# Side-chain substitutions in a minibinder designed against CysQ

A tryptophan on a helix marks one edge of the site examined here on CysQ, a 3'(2'),5'-bisphosphate nucleotidase from Pseudomonadota. Beside it lie loops and strands carrying nonpolar and acidic residues. All structures were predicted, and all binding outcomes were computed from them rather than measured.

Target sequence: MRHINAGLELAPLLEKIAYDAGKQILRVYAQANINAGSKADKSPVTAADLLAHESIVRGLNATFPGVPVVSEEDEASLAWRLPTGCYWLVDPLDGTKEFLNRNGDFTVNIALIENGQATFGMVYAPAHDTFYWGGAGLGAAMREKSVVTVLQGLRSEDEDGDPSGESADANESRSLNEGGAAHLSRLRVVASKSHLNEETQTFIQQLGDVELVQAGSSLKFCTIVRGQADLYPRLGPTCEWDTAAAHAVLEGAGGVVLDIHGQPLHYGKASVLNPWFVAAARAEDARSALRLNAANLTSPQPPAQKPDHD

Starting binder, 69 residues: SEEEEIEKVLEKLRKKYKNKKLSSPEKPKLFSKAYAKLYKKGFKAPPLRKIKLIRKVLEKLGIWKKKNE

The binder met the site mainly through its second and third helices. Each mutant was made from, and compared with, the best design so far, termed the parent.

## 1. F31V + Y35H + R55I

Binder Phe31 rested on target Gly66, Val67 and Pro68, and binder Arg55 on target Pro65. Binder Tyr35 lay over target Gly85 and Cys86 and hydrogen-bonded to Glu114. With these substitutions, the binder was predicted to bind far less readily. No reliable pose emerged. Shortening both aromatic residues may have removed important packing, but no substitution was tested alone.

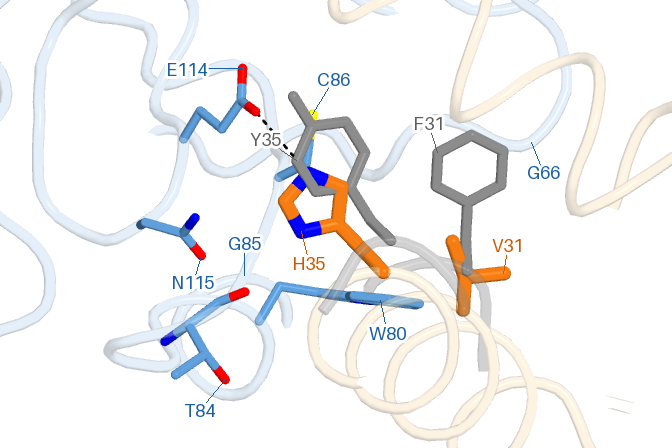
Y35H and F31V near target Gly66, Cys86 and Glu114, with old side chains gray, new ones orange and target residues blue. Only one of the repeated predictions is pictured each time, with dashes for its possible hydrogen bonds; a bond that most other predictions lack is treated as absent in the text.

## 2. Y39L + I51P

Binder Tyr39 touched target Asn115, while binder Ile51 sat against target Val67 and Cys86. Modeling suggested that the mutant lost much of its affinity. It could not be placed with confidence. Proline lacks a backbone NH and may have disrupted the third helix.

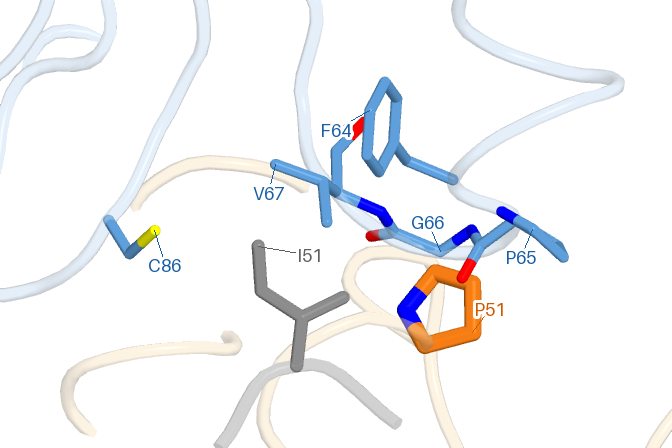
I51P laid onto the parent's pose, near target Phe64, Val67 and Cys86.

## 3. P28F

Binder Pro28 nestled against target Pro68 and Trp80. Introduced into the parent, P28F produced a large loss in predicted binding. The models gave no dependable pose, perhaps because a phenyl ring was too bulky for the space beside the tryptophan.

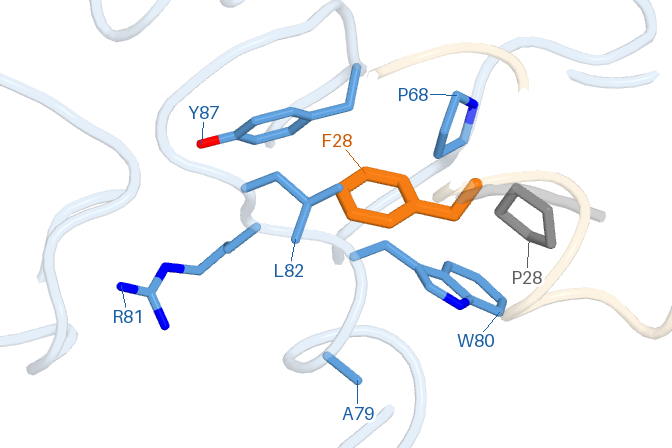
P28F laid onto the parent's pose, near target Pro68 and Trp80.

## 4. I51R

This substitution replaced the binder isoleucine that contacted target Val67 and Cys86. The calculations marked it as a major setback for binding. No credible complex resulted, and burying a charge among nonpolar target residues was the likely cost.

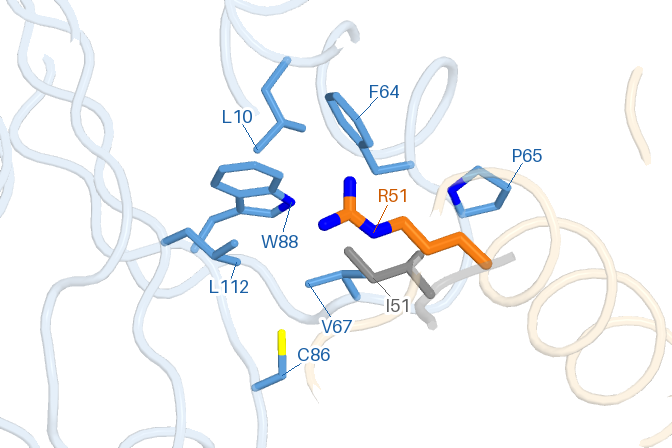
I51R beside target Phe64, Val67, Trp88 and Leu112.

## 5. P47Y

Binder Pro47, at the start of the third helix, lay against target Leu112 and Glu114. For the P47Y mutant, binding was expected to be much weaker than the parent's. Its placement was uncertain. Proline suits the first turn of a helix, and tyrosine may have given up that advantage while crowding the interface.

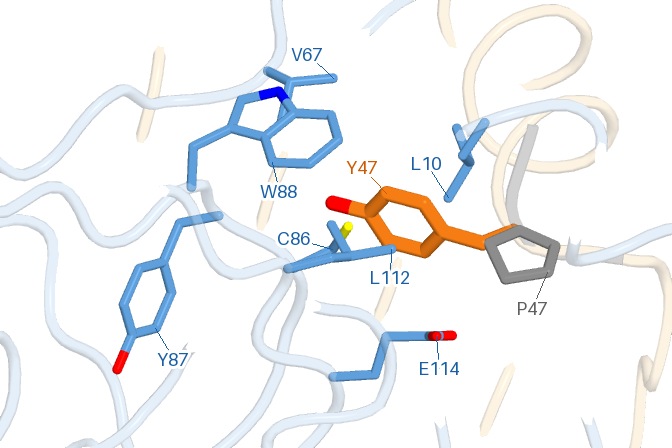
P47Y laid onto the parent's pose, near target Leu10, Leu112 and Glu114.

## 6. K52E

Binder Lys52, on the third helix, had no persistent contact with the target. Carrying K52E, the binder was predicted to bind far more readily, and the mutant became the parent.

Glu52 also made no lasting contact, but the interface shifted. Binder Phe31 reached target Cys86, binder Leu48 reached target Leu13, and binder Tyr35 hydrogen-bonded to target Asn115. Binder Pro25 and Lys29 left target Trp80, and binder Ser32 lost its hydrogen bond to the target Cys86 backbone. These changes did not readily explain the gain. Possibly the glutamate steadied a lysine-rich helix by easing charge repulsion.

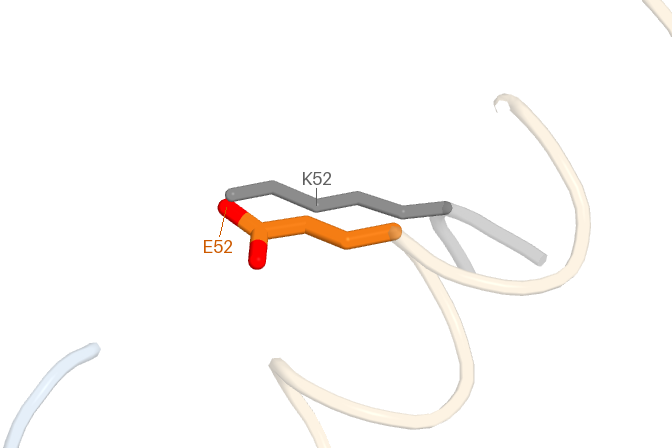
K52E, with no target residue close enough to be drawn.

## 7. P28Q + F31Y + P46M

Binder Pro28 contacted target Pro68 and Trp80, and binder Phe31 covered target Gly66 through Pro68 and Cys86. Binder Pro46, in a loop, touched target His3 and Ala6. Modeling indicated a steep drop in affinity upon these substitutions. No trustworthy pose remained. A longer residue 28, a buried hydroxyl at 31 or a looser loop could each have contributed.

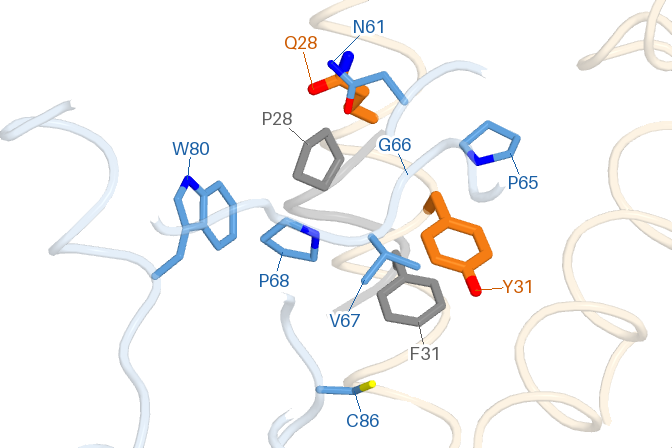
F31Y and P28Q near target Gly66, Val67, Pro68 and Trp80.

## 8. Y39L + I51F

In the parent, binder Tyr39 touched target Asn115, and binder Ile51 met target Phe64 and Val67. Together, the substitutions produced a gain in predicted binding, and both were carried forward.

Leu39 kept the Asn115 contact, while Phe51 retained the isoleucine's partners and extended to target Trp88 and Leu112. Elsewhere, binder Pro25 and Lys29 returned to target Trp80, while the Phe31 contact with target Pro68 and the Tyr35 bond to target Asn115 lapsed. The ring plausibly filled a hydrophobic pocket more completely, although its effect was not isolated. The presence of Y39L here also pointed to proline as the problem in mutant 2.

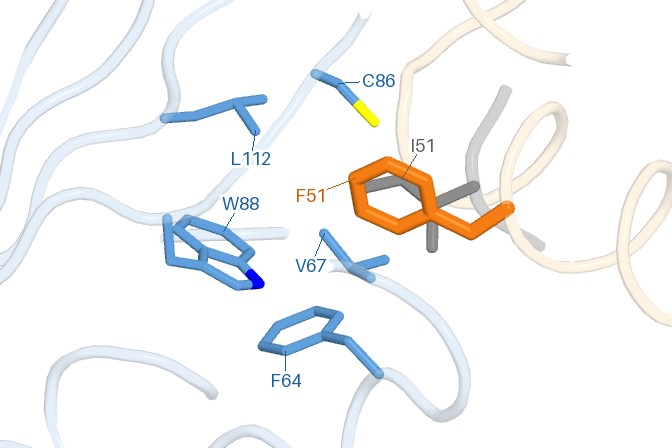
I51F among target Phe64, Val67, Trp88 and Leu112.

## 9. P47F + L48N + F51R

Binder Pro47 touched target Leu112, and binder Leu48 lay on target Glu9, Leu10, Leu13 and Phe64. Binder Phe51 occupied the pocket formed by target Phe64, Val67, Trp88 and Leu112. By prediction, this combination was a severe loss for binding.

Phe47 reached into that pocket and to target Leu10, whereas Arg51 kept only Phe64 and Val67, and Asn48 merely grazed the surface. The relocated ring evidently did not compensate, consistent with the poor fit of arginine inferred from mutant 4.

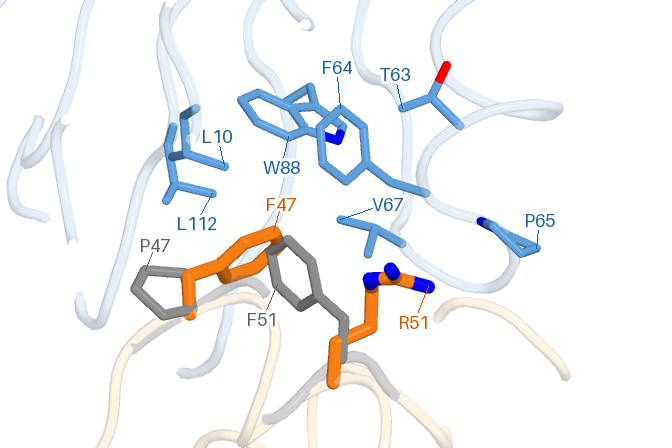
F51R and P47F near target Leu10, Phe64, Val67, Trp88 and Leu112.

## 10. L48S

Binder Leu48, in contact with target Glu9, Leu10, Leu13 and Phe64, was now substituted alone. Binding was expected to be on par with that of the parent, which was retained.

Ser48 hydrogen-bonded to target Glu9 through both side chain and backbone. Binder Ser32 gained a hydrogen bond to the target Thr84 backbone, and binder Pro47 reached target Leu10. These interactions apparently offset the lost leucine packing.

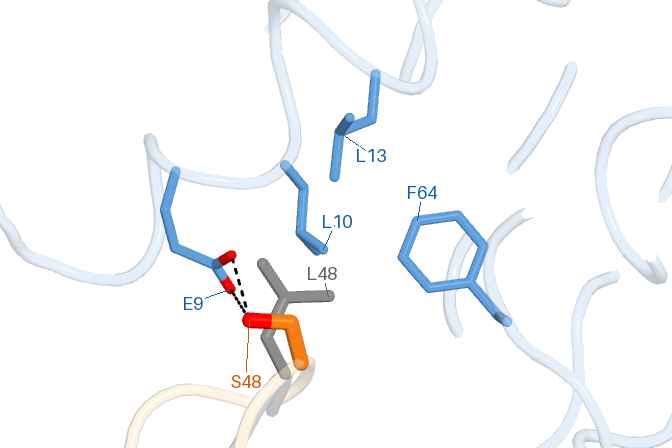
L48S beside target Glu9, Leu10, Leu13 and Phe64.

## 11. L39V + L48G

Binder Leu39 rested on target Asn115, and binder Leu48 on the patch around target Leu10. Bearing both substitutions, the binder was predicted to bind less readily.

Val39 scarcely reached Asn115, and Gly48 offered only a backbone hydrogen bond to target Glu9. The bond from binder Ser32 to target Thr84 reappeared. Unlike serine, glycine had no side chain to make up for the lost packing, though the shorter residue 39 may have shared responsibility.

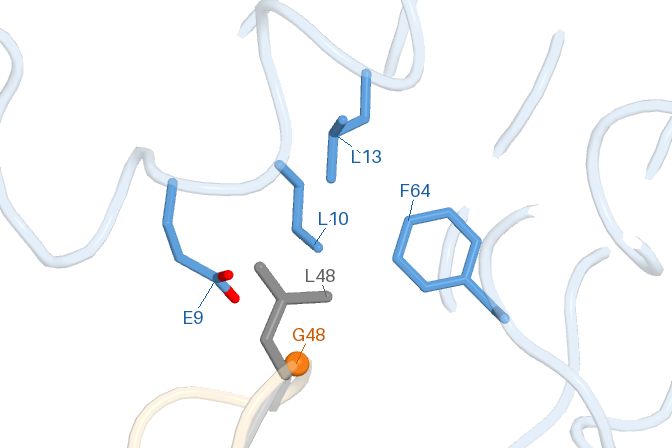
L48G beside target Glu9, Leu10, Leu13 and Phe64.

## 12. P28S + R55W + W64I

Binder Pro28 lay against target Pro68 and Trp80, binder Arg55 against target Pro65, and binder Trp64 against target Gly66. Modeling suggested that the mutant gained affinity, and it became the parent.

Ser28 stayed on target Trp80 and hydrogen-bonded to the Gly66 backbone. Trp55 covered target Phe64 and Pro65 and hydrogen-bonded to the Pro65 backbone, while Ile64 made no stable contact. Binder Leu39 added target Gly85 and Glu114, and binder Pro47 added target Leu10, but binder Pro25 and Lys29 disengaged. Satisfying the target loop's exposed backbone probably helped, although no single substitution could be credited.

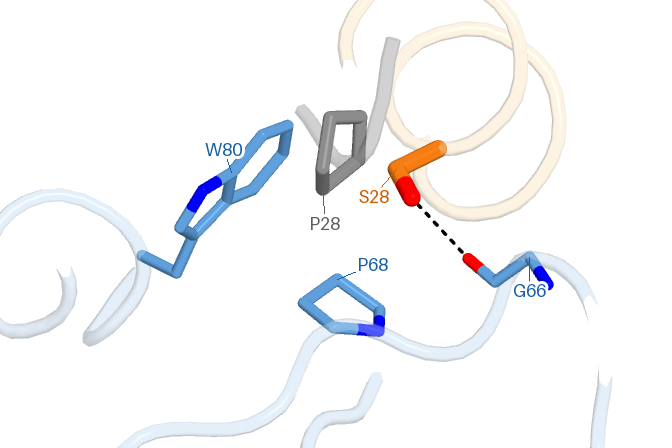
P28S near target Gly66, Pro68 and Trp80.

## 13. S28L + Y35N + L39M

Binder Ser28 bridged target Gly66 and Trp80. Binder Tyr35 and Leu39 shared the surface around target Gly85 and Glu114, with the tyrosine hydrogen-bonding to the glutamate. Placed in the parent, the substitutions sharply reduced predicted binding. No convincing pose was found. Leucine could not reproduce the serine's hydrogen bond, and asparagine was probably too short to stand in for tyrosine.

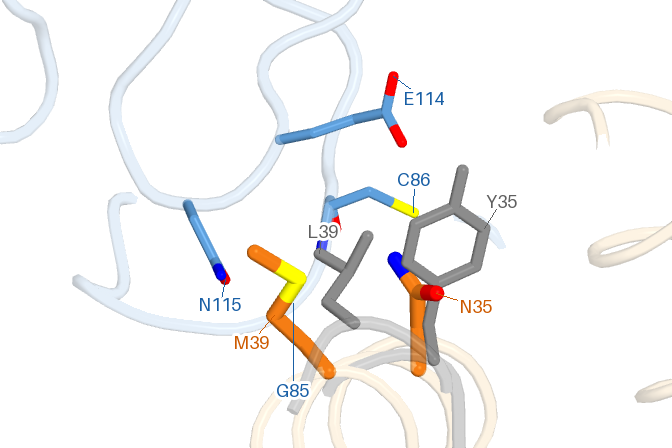
Y35N and L39M laid onto the parent's pose, near target Gly85, Cys86, Glu114 and Asn115.

## 14. F31M + P47I

Binder Phe31 contacted target Gly66 and Val67, and binder Pro47 contacted target Leu10 and Leu112. In the models, this pair was a heavy loss for binding. The pose was unreliable even though both replacements were nonpolar, suggesting that shape or rigidity mattered at one or both positions.

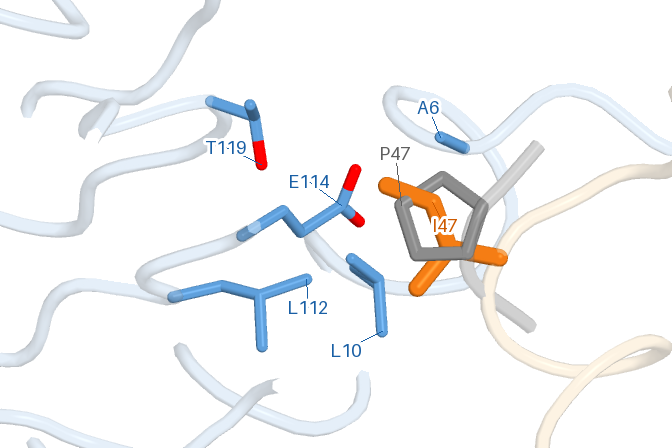
P47I near target Leu10, Leu112 and Glu114.

## The final design and what the target favored

Mutant 12 was the best design, with a confidently modeled interface and far better predicted binding than the start. It carried P28S, Y39L, I51F, K52E, R55W and W64I.

Final sequence: SEEEEIEKVLEKLRKKYKNKKLSSPEKSKLFSKAYAKLLKKGFKAPPLRKFELIWKVLEKLGIIKKKNE

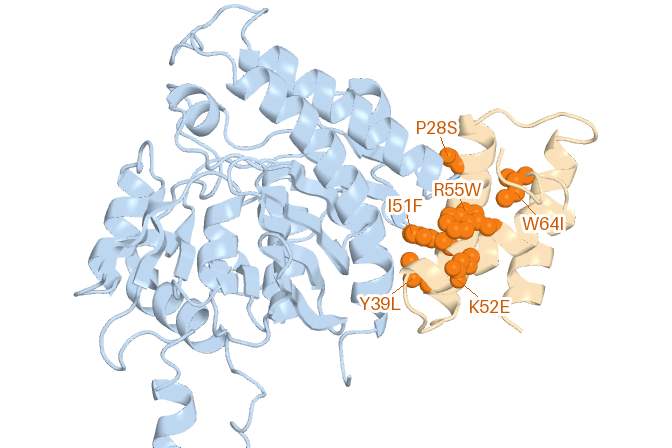
The final complex, with the target pale blue, the binder pale orange and side chains differing from the start shown as orange spheres.

On the binder's third helix, the predictions favored phenylalanine at 51, in the pocket of target Phe64, Val67, Trp88 and Leu112. It was flanked by proline at 47 and tryptophan at 55, the latter on target Pro65. Position 48 accepted leucine or a hydrogen-bonding serine, and glutamate outperformed lysine at 52 without a steady target contact. In the final model, binder Arg49 and Lys50 formed salt bridges with target Glu9 and Glu114, respectively, though neither was varied.

On the second helix, the favored designs had a small residue at 28 beside target Trp80 and phenylalanine at 31 over target Gly66 and Val67. Tyrosine at 35 bonded to target Glu114, and leucine at 39 met target Asn115.

The predictions argued against bulk at 28 or 47 and arginine at 51. Proline at 51, glycine at 48 and replacements of Phe31 or Tyr35 also appeared unfavorable, though these were tested only in combination with other substitutions.